Engineer: The target is TdcF, a bacterial reactive intermediate deaminase, and the site is a patch of loops and neighboring helices. The binder is an antibody Fv.

The target sequence is: MKREVVRVEPISTWLERWKAPASVVTCAGNMVFVSGLPPFDPATGEIAAGASIERQSELVMEQLKLCLVTAGASLDSVMKCNVFCTSAKHFATFNAVYARYFPKDPPTRIFVCIPEWTGPFDVEIDCIAMV

The starting design is: VH: DVKLVESGGGLVKPGGSLKLSCAASGFTFSDYYMSWVRQTPEKRLEWVAIIRGEEENTYYSDSVKGRFTISRDNAKNTLYLQMSSLKSEDTAMYYCTRKMVGFFGFLVTGYWGQGTSVTVSS VL: DIQMTQSPASLSASVGETVTITCRASGNIRNNLAWYQQKQGKSPQLLVYNANNLEDGVPSRFSGSGSGTQYSLKINSLQPEDFGSYYCQHHNRYSSTFGGGTKLEIK

Predicted starting complex, target first:
Amino acid sequence: MKREVVRVEPISTWLERWKAPASVVTCAGNMVFVSGLPPFDPATGEIAAGASIERQSELVMEQLKLCLVTAGASLDSVMKCNVFCTSAKHFATFNAVYARYFPKDPPTRIFVCIPEWTGPFDVEIDCIAMV
Amino acid sequence: DVKLVESGGGLVKPGGSLKLSCAASGFTFSDYYMSWVRQTPEKRLEWVAIIRGEEENTYYSDSVKGRFTISRDNAKNTLYLQMSSLKSEDTAMYYCTRKMVGFFGFLVTGYWGQGTSVTVSS
Amino acid sequence: DIQMTQSPASLSASVGETVTITCRASGNIRNNLAWYQQKQGKSPQLLVYNANNLEDGVPSRFSGSGSGTQYSLKINSLQPEDFGSYYCQHHNRYSSTFGGGTKLEIK
Repeated sequence: MKREVVRVEPISTWLERWKAPASVVTCAGNMVFVSGLPPFDPATGEIAAGASIERQSELVMEQLKLCLVTAGASLDSVMKCNVFCTSAKHFATFNAVYARYFPKDPPTRIFVCIPEWTGPFDVEIDCIAMV
Repeated sequence: DVKLVESGGGLVKPGGSLKLSCAASGFTFSDYYMSWVRQTPEKRLEWVAIIRGEEENTYYSDSVKGRFTISRDNAKNTLYLQMSSLKSEDTAMYYCTRKMVGFFGFLVTGYWGQGTSVTVSS
Repeated sequence: DIQMTQSPASLSASVGETVTITCRASGNIRNNLAWYQQKQGKSPQLLVYNANNLEDGVPSRFSGSGSGTQYSLKINSLQPEDFGSYYCQHHNRYSSTFGGGTKLEIK
């Protein structure tokens, strides 16, 4: 079974600017894998590093949705999400946003607080889905 | 286009206070870290303070900690620097700046205003 | 804290020459280095970020290079509009440290 890369514009182009050795989306068989992405400002492609937790959460969830749709999947076909955040104090705000995208029968999830990572932004999510 | 316009500079005696303002336009103000950088009469550039888009996260250089307060009003797209207990070494051109994300997530000074001059003199 | 040592402090060159300005960090800064140009009476402007990435609209005669603790800004085929001061900066997570600057004078 061969790994296929799916480009998701404009996000794929923005990610290449960072020279990260990662694809935005990969597929194999009926499985879809979506990378963790920084919260890009959709107007500029810059990372909205200073934004509120609510806005960063909205940006990453909208990016996740776009990636899934481009790959022929949907939020309803997500099996697992991995959520990373800079502080446990962000949990309630993130969950309020997240719940709008998974209003019933949510996928399995882990939520991990990490005090430092590659960016000054505060929220990141990846997922695995099926088509 | 990103536009940053400083105001509030002037002449003040040692021990005095002054409040600088920076009007921002051309971007979603609350999405970005904003910072003050000053240029001394000797032309040295010195970072002063930085504030996150949410107003609760602030960081200061050691030379101004306890004397200066950075703040912002996101509804008015305005950055502030409240300066107190001013010293002659605070004499500088003060620049309002907007950050962007660099390599390894570090913040690069992507945009600069025109500056406002502060002179602390007897 | 990382200190930035910039050299030379001043430089005089003719139009058409190639010049190099260097910046040394007191420790490995992992290419977190920016270069700024400040023309007389103006605010600084970003030229290069991430050590070797040209900001949009910057002429291709400018290039940044280096790694670890040693970084350079090169200006090929110097033009009259290139005179002014140049600063390197270590862009850290929140704070930043600037080099002492280089004044470039055109003969």

Analyst: Every structure and binding effect here is a computer prediction, not a measurement. H: and L: mark the antibody's heavy and light chains, numbered sequentially, and target residues have no prefix.

Engineer: What happens with arginine in place of H:Tyr111, which grazes Glu46 from CDR-H3?

Analyst: Predicted binding is weaker than for the starting design. The mutant has no reliable pose, so it is unclear why a positive charge near Glu46 fails to help.

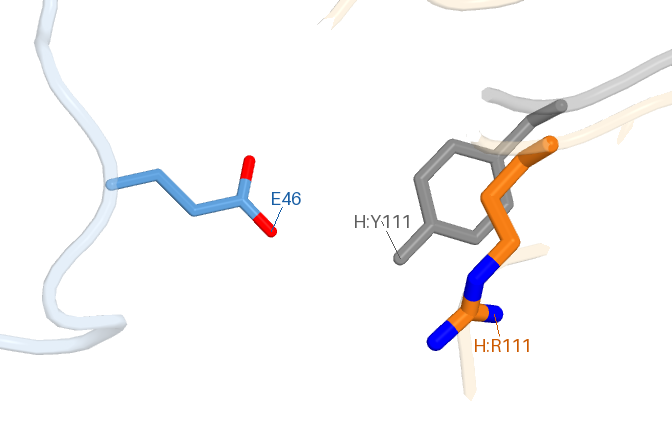
Arginine in place of H:Tyr111 near Glu46, with the old side chain gray, the new one orange and target residues blue. The close-ups each come from a single predicted structure, whose polar contacts are dashed; the discussion ignores those that don't recur across predictions.

Engineer: In CDR-H1, H:Tyr32 hydrogen-bonds to Asp41 and Thr44 and rests against Glu46. What about aspartate in its place?

Analyst: This mutant is predicted to bind much more weakly. Its placement is uncertain, but aspartate probably falls short of those partners and is repelled by the acidic ones.

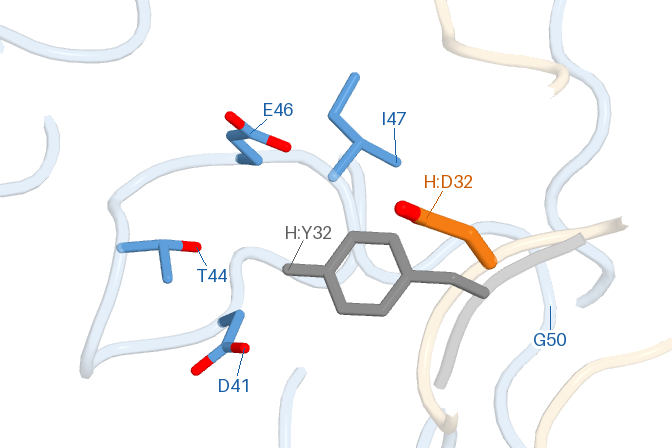
Aspartate in place of H:Tyr32, with Asp41, Thr44 and Glu46.

Engineer: And leucine in place of H:Glu54, which touches Ser52 from CDR-H2 and shares a backbone hydrogen bond with Gly50?

Analyst: Predicted binding is weaker. No dependable pose emerges, though a polar side chain may suit the serine better.

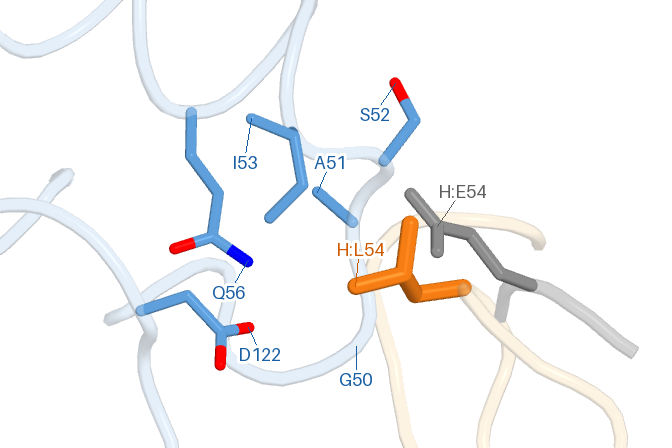
Leucine in place of H:Glu54, with Gly50, Ala51 and Ser52.

Engineer: H:Asp31 forms a salt bridge with Arg55, contacts Ala48 and bonds to the Gly50 and Ala51 backbone, close to the like-charged Asp41. What does glutamate in its place do?

Analyst: It makes predicted binding much weaker, with no trustworthy pose. The longer side chain might carry its charge nearer Asp41.

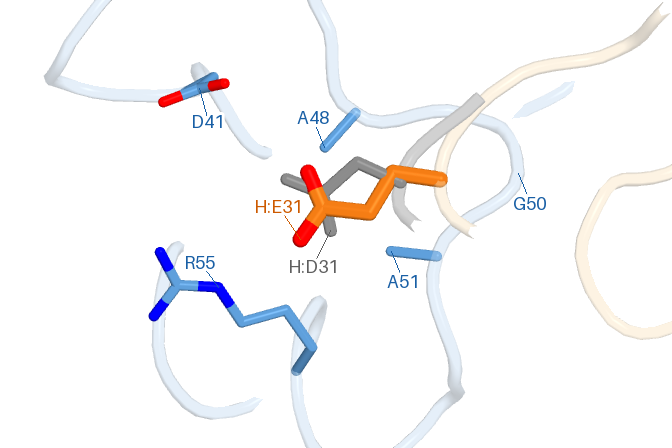
Glutamate in place of H:Asp31, with Asp41, Ala48 and Arg55.

Engineer: What about glycine in place of H:Val108, a CDR-H3 residue with no lasting target contact?

Analyst: The mutant is predicted to bind much more tightly and becomes the current lead. Glycine makes no lasting contact either, but the H:Val101 backbone gains hydrogen bonds to Glu46 and Ile47, and H:Phe103 meets Ala20. Some contacts go, including H:Val101 with Trp18 and H:Gly105 with Thr118. Glycine's flexibility probably lets the loop settle differently.

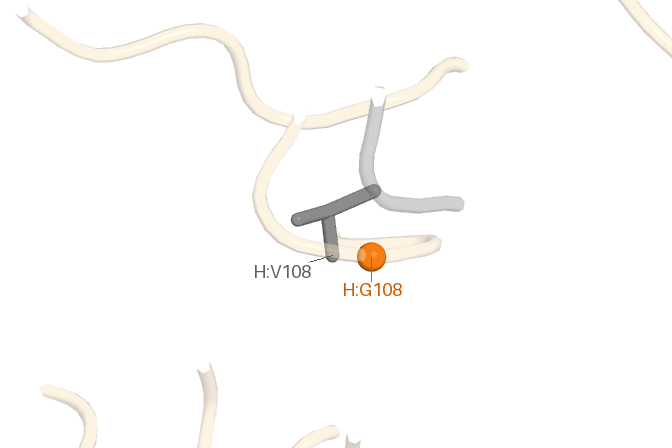
Glycine in place of H:Val108, with no target residue near enough to draw.

Engineer: In the current lead, H:Tyr33 lies against Ala49 and Gly50, and H:Leu107 against Trp18. What if phenylalanine goes in place of H:Tyr33 and glutamine in place of H:Leu107?

Analyst: Predicted binding is much weaker. Both keep their partners, while H:Phe106 leaves Ala49 and H:Phe104 reaches Pro21. The missing hydroxyl or a polar amide beside Trp18 could be responsible, but the contacts don't settle it.

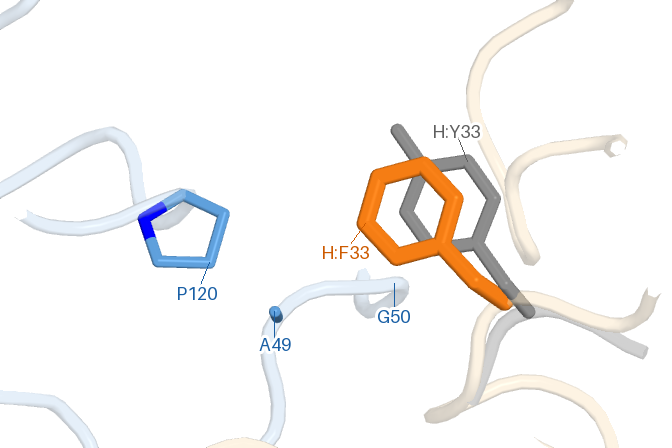
Phenylalanine in place of H:Tyr33, with Ala49, Gly50 and Pro120.

Engineer: H:Phe103 nestles among Leu15, Trp18, Ala20 and Pro38, while H:Gly105 brushes Pro120. How about aspartate in place of H:Phe103 with glutamine in place of H:Gly105?

Analyst: That mutant is predicted to bind far more weakly. Aspartate only skims Trp18, and glutamine skims Thr118 and Pro120. The pose shifts, and H:Tyr32 trades its bonds to Asp41 and Thr44 for one to Glu46. Putting charge on a hydrophobic patch is a plausible cause, although neither mutation is isolated.

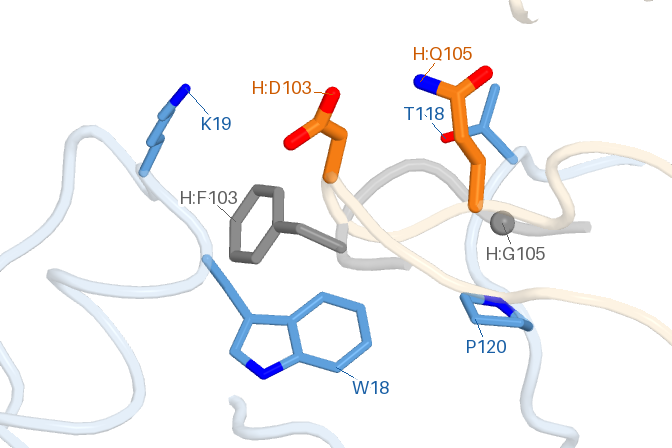
Aspartate in place of H:Phe103 and glutamine in place of H:Gly105, with Trp18, Thr118 and Pro120, the old binder overlaid on the new pose.

Engineer: And tyrosine in place of H:Thr28, which lightly touches Asp41 and Arg55 from CDR-H1?

Analyst: Predicted binding is about the same, so the current lead stays. The ring leans on Arg55, apparently adding little.

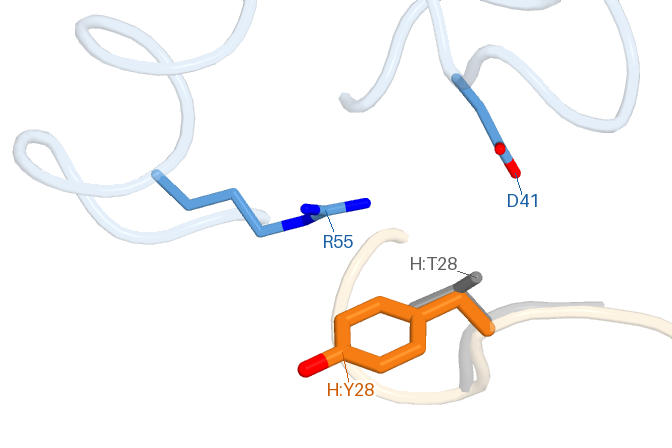
Tyrosine in place of H:Thr28, with Asp41 and Arg55.

Engineer: In CDR-H2, H:Arg52 covers Gly50, hydrogen-bonds to the Ala51 backbone and forms a salt bridge with Asp122. What does alanine in its place do?

Analyst: It gives weaker predicted binding. Alanine scarcely reaches Gly50, and new packing by H:Asp31 and H:Val101 seems not to repay the lost polar bonds.

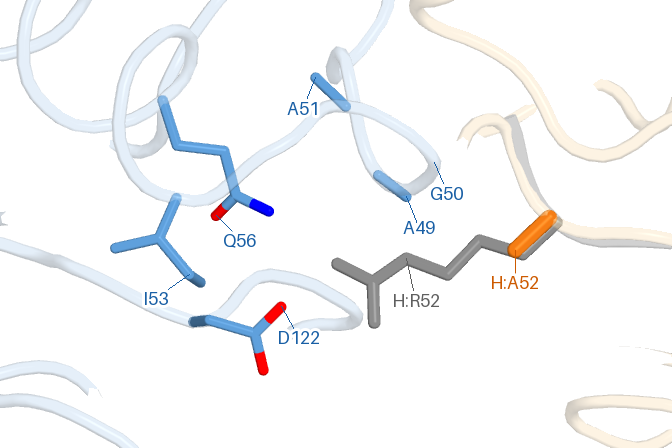
Alanine in place of H:Arg52, with Gly50, Ala51 and Asp122.

Engineer: What about aspartate in place of that same H:Arg52, plus arginine in place of H:Tyr33, the ring over Ala49 and Gly50?

Analyst: Predicted binding is much weaker. Aspartate holds no stable contact, and arginine only grazes the ring's former partners. Lost packing and an acid facing Asp122 may both contribute.

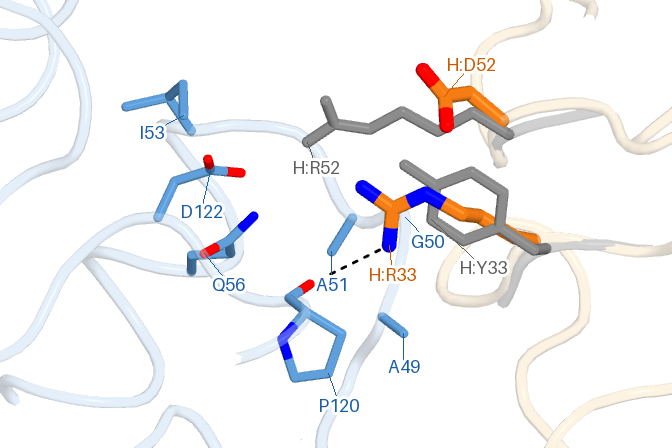
Aspartate in place of H:Arg52 and arginine in place of H:Tyr33, with Ala49, Gly50 and Asp122.

Engineer: H:Asp31 still pairs with Arg55 and sits near Asp41. How does leucine fare in its place?

Analyst: This mutant is predicted to bind more tightly and is now the current lead. Leucine fits against Asp41, Ala48 and Arg55, keeping backbone bonds to Ala49 and Gly50, while H:Glu54 and H:Glu55 gain contacts with Ser52. Packing without repulsion from Asp41 seems worth more than the salt bridge, which also fits the glutamate result.

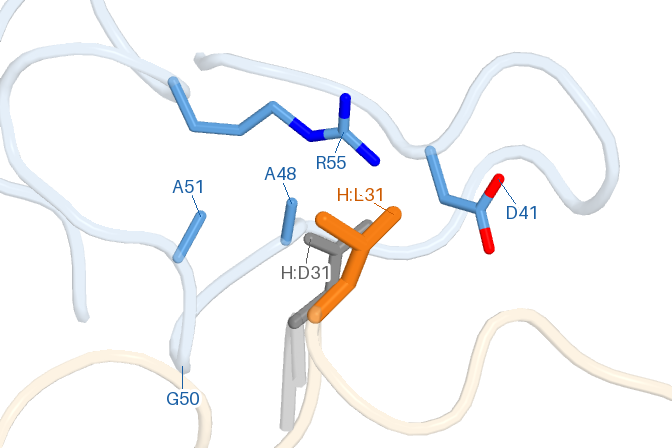
Leucine in place of H:Asp31, with Asp41, Ala48 and Arg55.

Engineer: Suppose isoleucine goes in place of H:Phe103, on the patch around Trp18, and alanine in place of L:Arg93, whose CDR-L3 side chain now pairs with Asp122?

Analyst: Predicted binding is stronger, and both mutations enter the current lead. Isoleucine contacts Trp18 and Phe40, alanine has no steady partner, and H:Leu31 gains a backbone bond to Ala51. The patch appears to accept a smaller hydrophobic group, but neither mutation can take the credit alone.

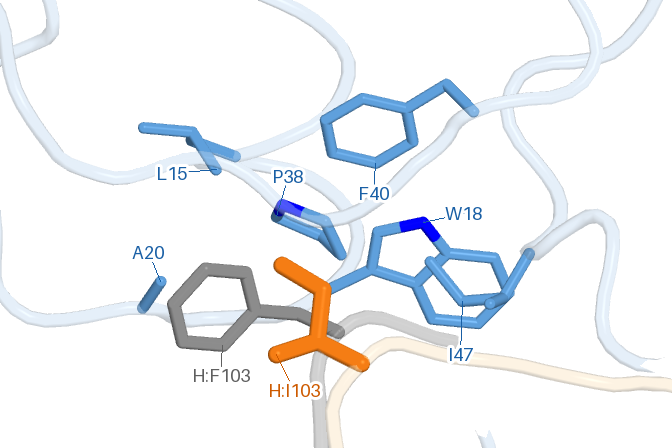
Isoleucine in place of H:Phe103, with Leu15, Trp18, Pro38 and Phe40.

Engineer: H:Tyr111 now hydrogen-bonds to Glu46. What about leucine in its place?

Analyst: The mutant is predicted to bind much more weakly. Leucine loses touch with the target, and backbone bonds from H:Val101 to Glu46 and from H:Leu31 to Ala49 and Ala51 disappear. Together with the arginine result, this suggests tyrosine helps seat the antibody around Glu46.

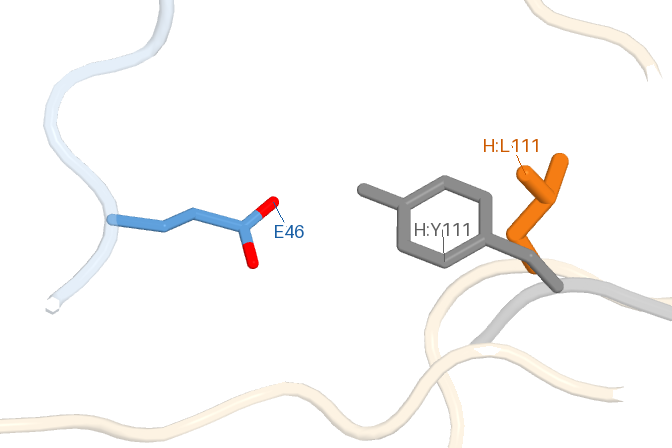
Leucine in place of H:Tyr111, with Glu46.

Engineer: And arginine in place of H:Tyr32, which still engages Asp41, Thr44 and Glu46?

Analyst: Predicted binding is far weaker. Arginine forms salt bridges with both acids and bonds to Thr44, yet those same H:Leu31 and H:Val101 backbone bonds are lost. Since either charge fares poorly here, tyrosine's shape probably matters more than charge pairing.

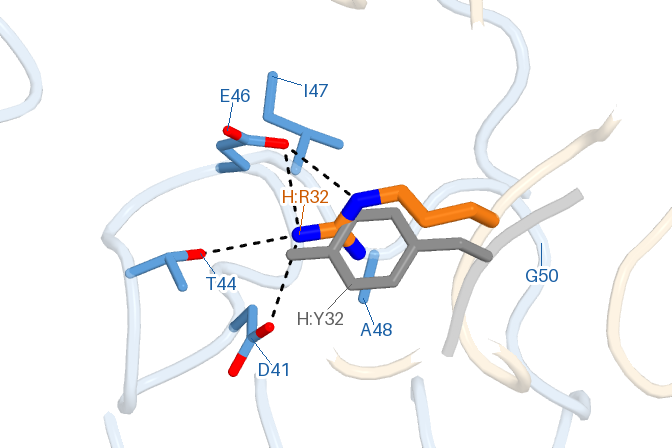
Arginine in place of H:Tyr32, with Asp41, Thr44 and Glu46.

Engineer: What if arginine in place of H:Tyr32 comes with leucine in place of H:Gly53, a CDR-H2 backbone partner of Gly50?

Analyst: Predicted binding is again much weaker than the current lead's, and the pose is unresolved. Leucine might crowd the target loop, but arginine alone could explain the loss.

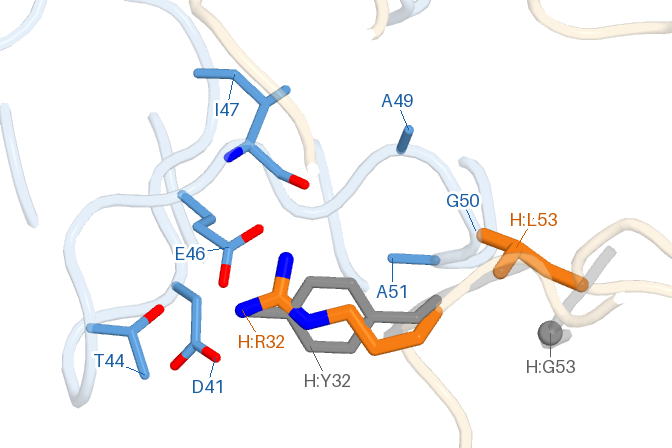
Arginine in place of H:Tyr32 and leucine in place of H:Gly53, overlaid on the earlier pose, with Asp41, Glu46 and Gly50.

Engineer: How about tyrosine in place of H:Gly53, beside Gly50, with lysine in place of H:Ile103, which contacts Trp18 and Phe40?

Analyst: This mutant is predicted to bind much more weakly. Without a reliable pose, bulk near Gly50 and charge on the hydrophobic patch are only suspects.

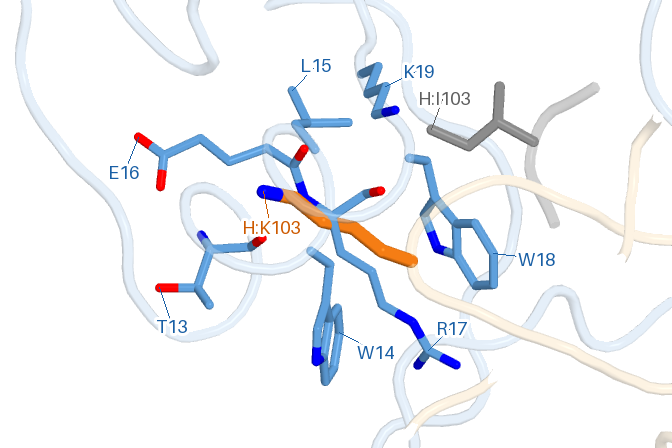
Lysine in place of H:Ile103, overlaid on the earlier pose, with Leu15, Arg17 and Trp18.

Engineer: And methionine in place of H:Leu107, which rests on Trp18?

Analyst: Predicted binding is essentially unchanged, so leucine stays. Methionine only brushes Trp18, while L:Asn53 gains packing against Lys19. The position seems to tolerate another nonpolar side chain.

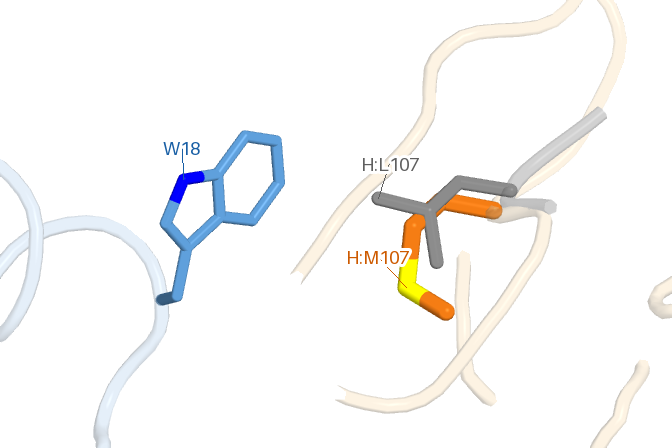
Methionine in place of H:Leu107, with Trp18.

Engineer: Which design is best overall?

Analyst: The current lead, with glycine in place of H:Val108, leucine in place of H:Asp31, isoleucine in place of H:Phe103 and alanine in place of L:Arg93. It is predicted to bind much more tightly than the start, with a confidently modelled interface.

Its sequence is: VH: DVKLVESGGGLVKPGGSLKLSCAASGFTFSLYYMSWVRQTPEKRLEWVAIIRGEEENTYYSDSVKGRFTISRDNAKNTLYLQMSSLKSEDTAMYYCTRKMVGIFGFLGTGYWGQGTSVTVSS VL: DIQMTQSPASLSASVGETVTITCRASGNIRNNLAWYQQKQGKSPQLLVYNANNLEDGVPSRFSGSGSGTQYSLKINSLQPEDFGSYYCQHHNAYSSTFGGGTKLEIK

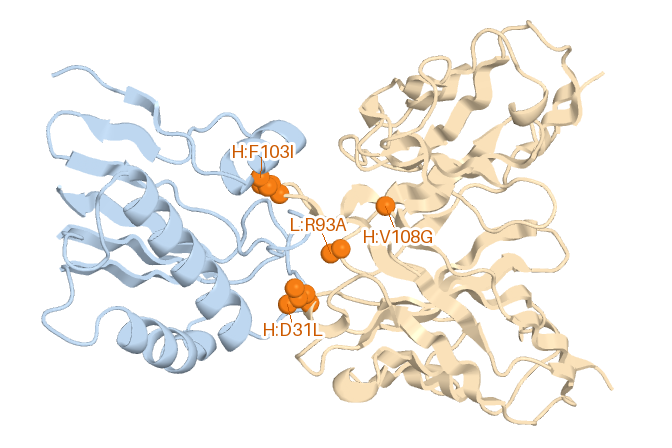
The whole final complex, target pale blue and binder pale orange, with side chains that differ from the start as orange spheres.

Engineer: So what does this target want from a binder?

Analyst: The predictions favor heavy-chain loops that grip the target backbone from Ile47 to Ala51 through H:Leu31, H:Gly53, H:Glu54 and H:Val101, apparently helped by flexibility at H:Gly108. Around the acidic Asp41 and Glu46, they favor nonpolar H:Leu31 and the hydrogen-bonding rings of H:Tyr32 and H:Tyr111, with H:Arg98 supplying a salt bridge. They also favor positive H:Arg52 facing Asp122, H:Tyr33 over Ala49 and Gly50, and hydrophobic side chains such as H:Ile103 and H:Leu107 on Trp18.

They disfavor an acid in place of H:Leu31, either charge in place of H:Tyr32 and leucine in place of H:Glu54. Less certainly, since the evidence comes from paired mutations, they disfavor bulk at H:Gly53 and polar or charged groups on the Trp18 patch. New salt bridges appear to be a poor trade when backbone hydrogen bonds are the price.